Interviewer: The target is the Pseudomonas TonB protein: MLAHLQKYKKYPPGAQRSGKEGMNRLRFVVDGEGNVLSYELEGRSGNADLDRATLEMIRKAQPLPKPPADLLKNGSVELVAPFVYNIDKRRR

The starting antibody Fv, with heavy (HC) and light (LC) chains each numbered sequentially, is: VH: EVQLVESGGGLVQPGGSLRLSCAASGFDSDDNNYHWVRQAPGKGLEWVAYIDAFLGNKYYADSVKGRFTISADTSKNTAYLQMNSLRAEDTAVYYCARLLRNLKRQRRGKKRESYWGQGTLVTVSS VL: DIQMTQSPSSLSASVGDRVTITCRASQSISSFLAWYQQKPGKAPKLLIYSASSLASGVPSRFSGSRSGTDFTLTISSLQPEDFATYYCQQYNSYPYTFGQGTKVEIK

Modelled complex:
């Protein structure tokens, strides 16, 4: 699941050029077919472009990988994932 | 303020078509869902359709599949219900709504609430 | 599809009575069950979400409970403004579904 989502995560160019960093958390519900039933930003990053980037990521990542049947509870599973947007300065 | 306003109801003959609109205002940018719920005169509530305007996911009640199409225009904060092949049993007040989501926890400070318009009457009669 | 069976379909009661309305889901819906109140000519109003949580602004005489797939709305002491039709609604999965409704009338 997370590896699949990472393929669609994009650092917004304007936020990157401006040095904007942050973390948000996405809560989402997925059914046994990989459909996103519900979603909400549980924790906002403080930057609207970074928050939009996470929402765009899950939109573009559809269809999601089917959850294993043993993780489904009443036909779905609720997940919370953090998405970190940083410019790694430790290699400078 | 949060607001939903339906429009487009009216009188139509069986087999005809009608398009309902639902204009939304005052909602958070990550709250993009629309439901249509109808109520025939003197009858109970019937859920009709759903769209997430951002993701594009759609679901329908079996009673309307193949005849009704839900769509949305995010630039106008508006959802639409295209109703084709109308039948007498489609006569109802049609509500646009933001219903509860299947989430066990909710972002701190966000209210668990449903939002409903005032409804628009659709009458299917000869 | 998840069928919601609500009972009774109507009841007559007096101000001050304790009123109990039940709703049964045809399969597990976890606690994703809402109760609505509707008065004639008005849109429904949310009373209870998550089976037992009181919605904002709803008087504490309203309460909800769950036992498995059986759900109960209770009005502990009926008030004149509580004469209305009540609906349960599952929001576990699509299609969302409502119970048939319970009309609470003046005795």
């Amino acid at each position: 699941m997370l590896a699949h989502l990472q393929k669609y995560k994009k650092y917004p160019p304007g936020a990157q050029r401006s040095g904007k960093e942050g973390m948000n958390r996405l809560r989402f519900v997925v059914d046994g077919e990989g459909n996103v039933l519900s979603y909400e930003l549980e924790g906002r990053s403080g930057n609207a472009d970074l928050d939009r980037a996470t929402l765009e990521m899950i939109r573009k990542a559809q269809p999601l990988p089917k959850p294993p049947a043993d993780l489904l509870k009443n036909g779905s599973v609720e997940l919370v994932a953090p998405f970190v947007y940083n410019i790694d300065k430790r290699r400078r | 303020e949060v607001q939903l306003v339906e429009s487009g109801g009216g009188l139509v003959q069986p087999g005809g078509s009608l398009r309902l609109s639902c204009a939304a205002s005052g909602f958070d940018s990550d709250d993009n869902n629309y439901h249509w719920v109808r109520q025939a005169p003197g009858k109970g509530l019937e859920w009709v359709a759903y769209i997430d305007a951002f993701l594009g996911n759609k679901y329908y009640a079996d009673s309307v599949k193949g005849r009704f199409t839900i769509s949305a225009d995010t630039s106008k904060n508006t959802a639409y219900l295209q109703m084709n092949s109308l039948r007498a049993e489609d006569t109802a007040v049609y509500y646009c709504a933001r219903l509860l989501r299947n989430l066990k926890r909710q972002r701190r400070g966000k209210k668990r609430e449903s939002y409903w318009g005032q409804g628009t009457l659709v009458t299917v009669s000869s | 599809d998840i069928q919601m069976t609500q009972s009774p379909s109507s009841l007559s009661a007096s101000v001050g009575d304790r009123v109990t309305i039940t709703c049964r889901a045809s399969q597990s819906i976890s606690s994703f069950l809402a109760w609505y109140q509707q008065k004639p000519g008005k849109a429904p109003k949310l009373l209870i979400y998550s089976a037992s949580s009181l919605a904002s602004g709803v008087p504490s005489r309203f309460s909800g409970s769950r036992s498995g797939t059986d759900f109960t709305l209770t009005i502990s002491s009926l008030q004149p403004e509580d004469f209305a039709t009540y609906y349960c609604q599952q929001y576990n999965s699509y299609p969302y579904t409502f119970g048939q409704g319970t009309k609470v009338e003046i005795k």

Designer: Every structure and outcome here is a computed prediction, with no laboratory measurement behind it.

Interviewer: What is the net effect of N to A at HC position 102?

Designer: A predicted loss in binding. The asparagine's backbone hydrogen-bonds to target S38. Alanine could in principle do likewise, but the variant cannot be placed reliably, so the cause stays open.

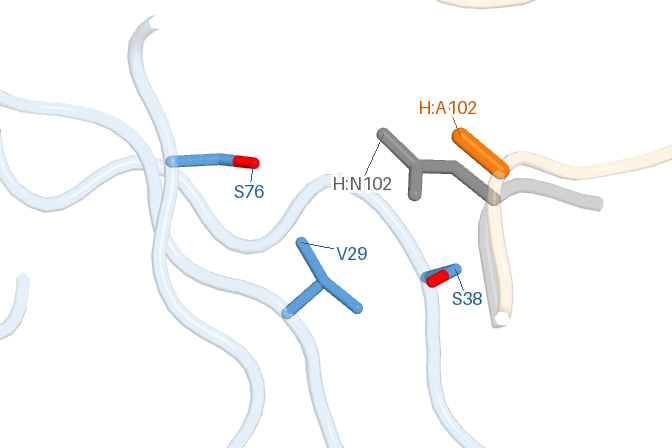
HC N to A at position 102 is shown with target V29, S38 and S76, with the old side chain gray, the new orange and target residues blue. Only one of the repeated predictions is pictured each time, with dashes for its possible hydrogen bonds; the text follows the consensus of the predictions, so the two can differ.

Interviewer: Weaker or stronger with Y to F at LC position 94?

Designer: Neither, as modelled. Without its hydroxyl, the ring settles against target L37, which tyrosine only grazes. However, HC D30 and N32 lose hydrogen bonds to target L41 and Y39, perhaps cancelling any benefit.

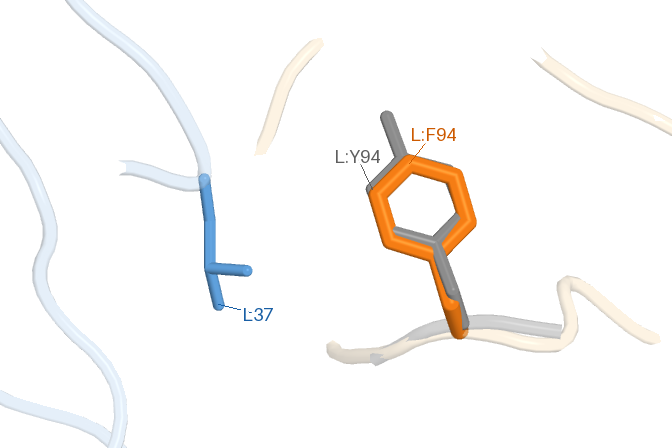
LC Y to F at position 94 is shown beside target L37.

Interviewer: Does L to F at HC position 103 improve binding?

Designer: Yes, predicted binding rises greatly, and this becomes the incumbent, the design to beat. Leucine rests on target R27, S38 and E40. Phenylalanine keeps those and reaches V29, Y39 and E78, suggesting that a broad, flat ring covers these strands better. HC R107 also gains a salt bridge to target E40.

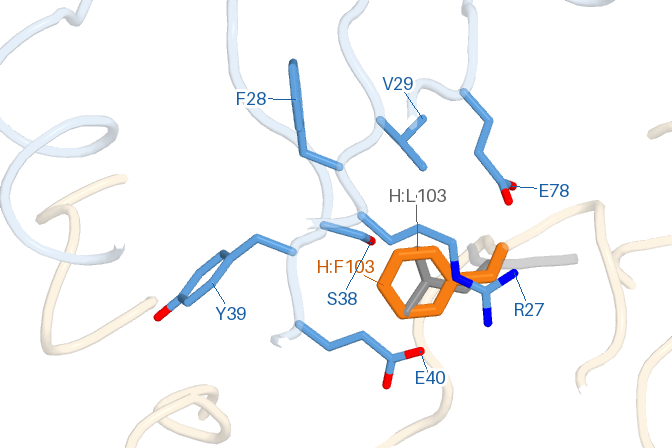
HC L to F at position 103 is shown with target R27, V29, S38, Y39, E40 and E78.

Interviewer: What is the net effect of R to K at HC position 105 with R to L at HC position 112?

Designer: A large predicted loss. In this third HC loop, R105 forms a salt bridge with target E42, and R112 with target E40. Both bridges disappear: lysine makes only backbone hydrogen bonds, to target R27 and E78, and leucine finds no lasting contact. This variant alone cannot apportion the blame.

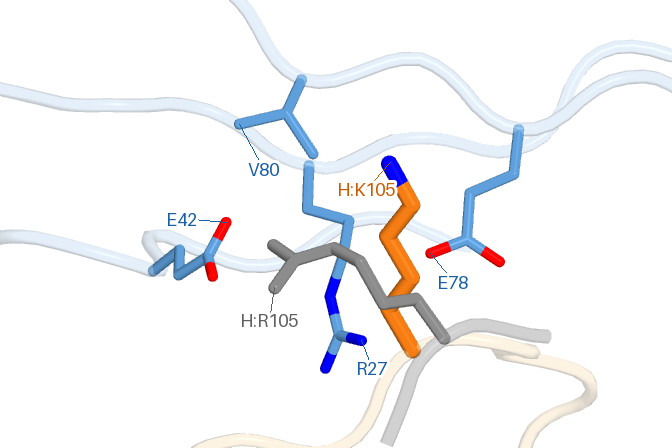
HC R to K at position 105 is shown with target R27, E42, E78 and V80.

Interviewer: Weaker or stronger with N to Q at HC position 102?

Designer: Weaker, by prediction. Glutamine preserves the hydrogen bonds to target S38, but HC R101 stops resting against that serine, and HC N32 loses its bond to target Y39. The longer side chain may nudge the surrounding loops.

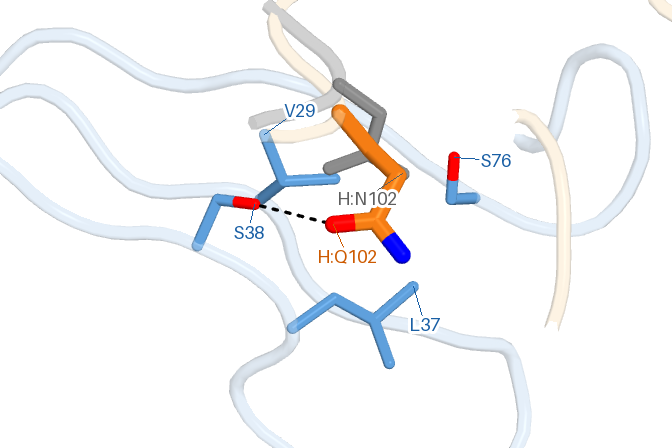
HC N to Q at position 102 is shown with target V29, L37, S38 and S76.

Interviewer: Does R to S at HC position 101 help?

Designer: No, it is predicted to bind far worse. Arginine lies against target S38, hydrogen-bonds to the Y39 backbone and pairs with E40. Serine only brushes S38, and neighbouring HC N102 loses its backbone bond there. Serine is probably too short to anchor the loop to this strand.

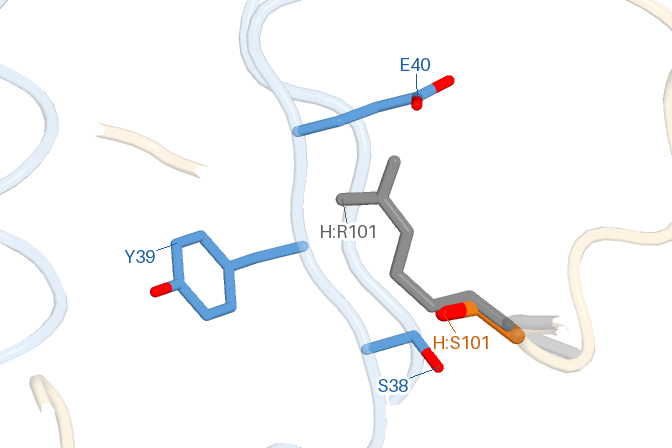
HC R to S at position 101 is shown with target S38, Y39 and E40.

Interviewer: What is the net effect of R to K at HC position 105 alone?

Designer: Essentially none is predicted, so the incumbent stays. Lysine keeps the backbone bond to target R27 and gives up the E42 salt bridge, while HC K110 gains one with target E40. The earlier double substitution therefore probably suffers from losing HC R112, alone or in combination.

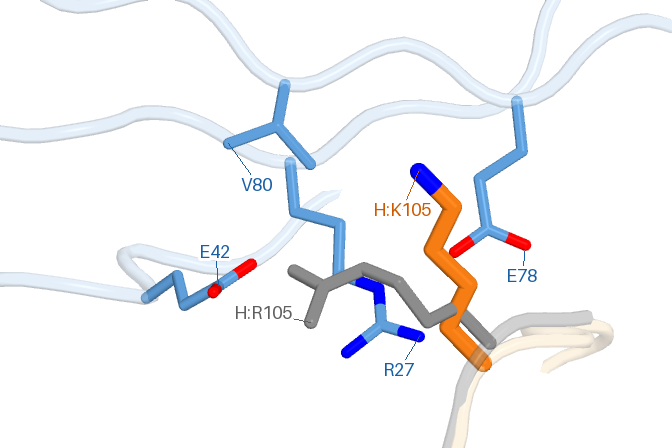
HC R to K at position 105 is shown with target R27, E42, E78 and V80.

Interviewer: Weaker or stronger with R to S at HC position 107?

Designer: Neither, in the prediction. Arginine lies along target R27 and E42 and forms a salt bridge with E40. Serine instead hydrogen-bonds to R27 and E40, and HC K110 moves against target E40, which may compensate.

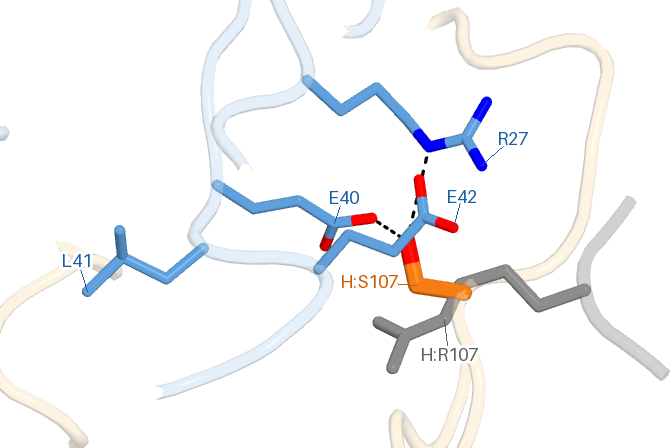
HC R to S at position 107 is shown with target R27, E40, L41 and E42.

Interviewer: Does binding improve with F to R at HC position 103 plus N to D at LC position 92?

Designer: No, predicted binding falls sharply, and no dependable structure emerges. The LC asparagine only skims target N74, whereas the phenylalanine covers a wide patch. Replacing that ring with a positive charge near target R27 is a plausible cause, but neither substitution is isolated.

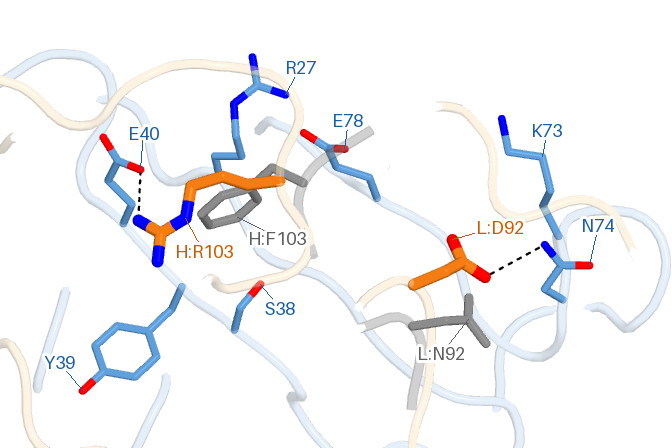
HC F to R at position 103 and LC N to D at position 92 are shown with target R27, S38, Y39, E40, K73, N74 and E78.

Interviewer: What is the net effect of D to Y at HC position 30 with Y to H at LC position 94?

Designer: A loss in modelled binding. The aspartate bonds to the target L41 backbone and pairs with R44. Tyrosine there merely leans on target L41, R44 and L55, although HC D28 picks up the salt bridge. The LC histidine loses a faint contact with target L37. Either substitution could be responsible.

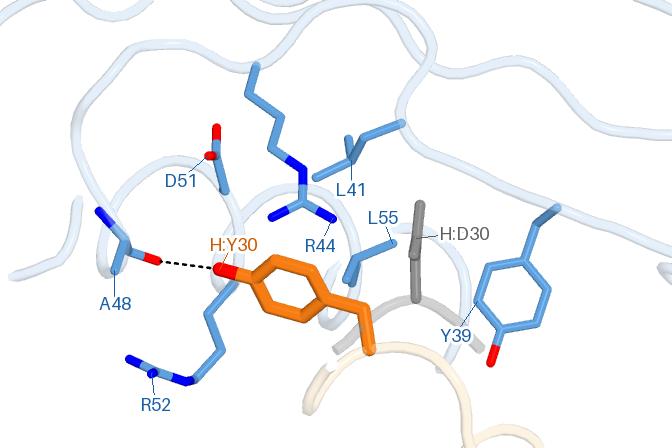
HC D to Y at position 30 is shown with target residues including L41, R44 and L55.

Interviewer: Weaker or stronger with N to I at HC position 102?

Designer: Stronger, as predicted, and it becomes the incumbent. Isoleucine keeps the backbone bond to target S38 and trades the side-chain bond for packing against L37. HC K104 also gains contacts with target S76 and E78. Since alanine and glutamine both fare worse than asparagine, the benefit seems to need bulk and hydrophobicity together.

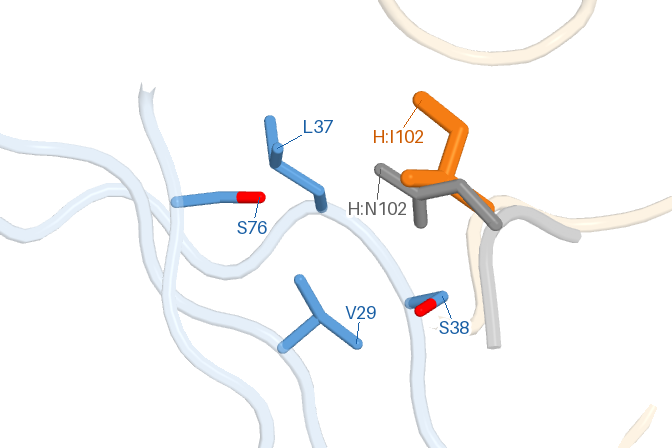
HC N to I at position 102 is shown with target V29, L37, S38 and S76.

Interviewer: Does R to K at HC position 101 help?

Designer: No, expected binding stays about the same, and the incumbent stands. Lysine loses the salt bridge to target E40 but still bonds to the Y39 backbone. Given the serine result, reaching that backbone appears to matter more than the bridge.

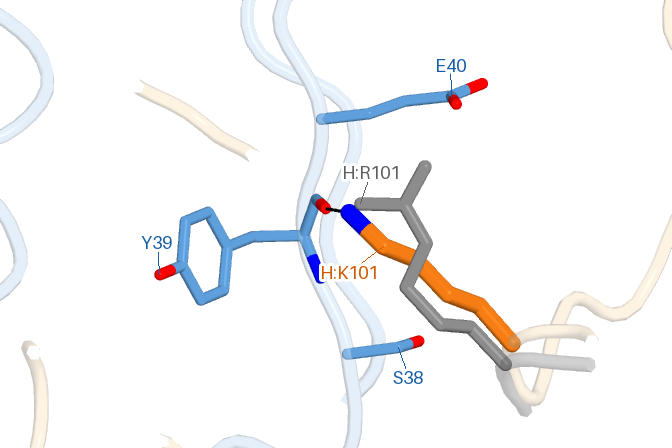
HC R to K at position 101 is shown with target S38, Y39 and E40.

Interviewer: What is the net effect of R to K at HC position 105 on this incumbent?

Designer: No appreciable change is predicted. The residue's backbone hydrogen bond switches from target R27 to E78, apparently an even exchange, and arginine stays.

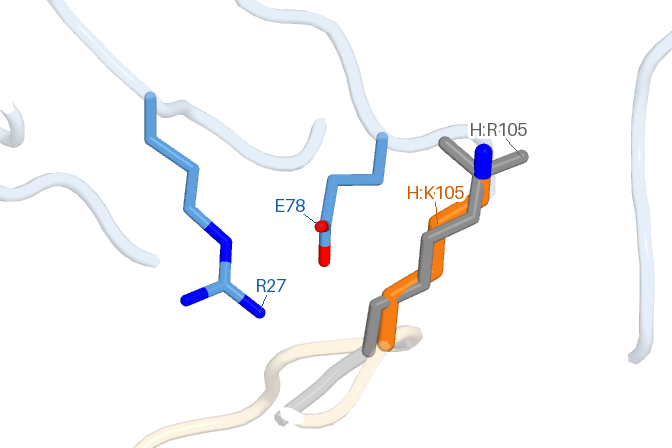
HC R to K at position 105 is shown with target R27 and E78.

Interviewer: Weaker or stronger with S to I at HC position 29 plus R to K at HC position 101?

Designer: Stronger in the prediction, and both substitutions enter the incumbent. Serine hardly reaches target R44 and L55, whereas isoleucine nestles against L41 on the strand and D51 and L55 on the helix. HC D28 also gains a salt bridge to target R44. The lysine again keeps only the bond to the target Y39 backbone. It is neutral alone, so isoleucine's added packing probably supplies the gain.

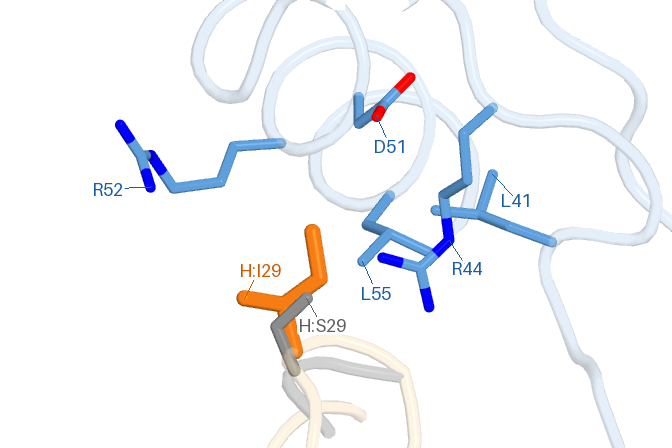
HC S to I at position 29 is shown with target L41, R44, D51, R52 and L55.

Interviewer: Does Y to L at LC position 96 improve binding?

Designer: No, computed binding is about the same, so tyrosine stays. Neither side chain holds a contact with the target. Nearby LC Y94 settles against target L37, without evident benefit.

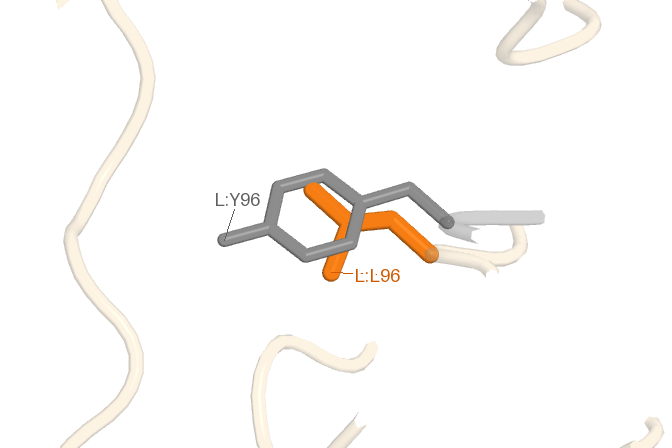
LC Y to L at position 96 is shown with no target residue close enough to draw.

Interviewer: Which design is best overall?

Designer: The one with four HC substitutions: S to I at position 29, R to K at 101, N to I at 102 and L to F at 103. Its interface is confidently modelled, and it is predicted to bind far better than the start.

Its sequences are: VH: EVQLVESGGGLVQPGGSLRLSCAASGFDIDDNNYHWVRQAPGKGLEWVAYIDAFLGNKYYADSVKGRFTISADTSKNTAYLQMNSLRAEDTAVYYCARLLKIFKRQRRGKKRESYWGQGTLVTVSS VL: DIQMTQSPSSLSASVGDRVTITCRASQSISSFLAWYQQKPGKAPKLLIYSASSLASGVPSRFSGSRSGTDFTLTISSLQPEDFATYYCQQYNSYPYTFGQGTKVEIK

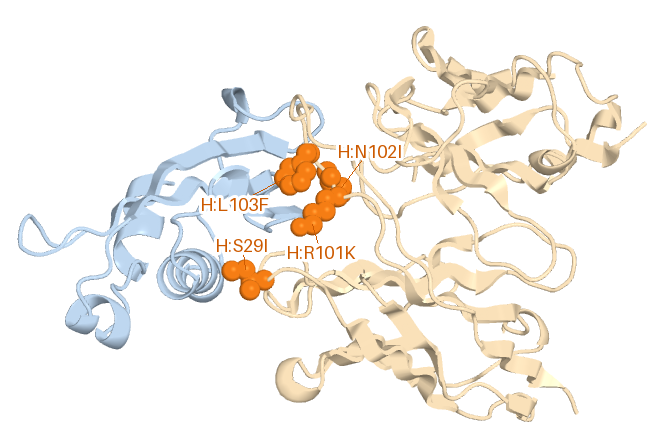
The final complex is shown with the target pale blue, the binder pale orange and the substituted side chains as orange spheres.

Interviewer: What does this target want from a binder?

Designer: The predictions favor hydrophobic coverage around hydrogen bonds to the target strand running from L37 to E42. That means a long hydrogen-bond donor, lysine or arginine, at HC 101, a branched hydrophobic residue at HC 102 and an aromatic ring at HC 103. Isoleucine at HC 29 extends the packing to the target helix, where HC F54 and L55 also rest.

Around that core, they favor keeping HC D28 and D30 near target R44, and HC R112 near target E40, though none of these is tested alone. HC 105 tolerates lysine and HC 107 serine, while the LC substitutions offer no gain. The predictions argue against a short side chain at HC 101, alanine or glutamine at HC 102 and, less certainly, a positive charge at HC 103.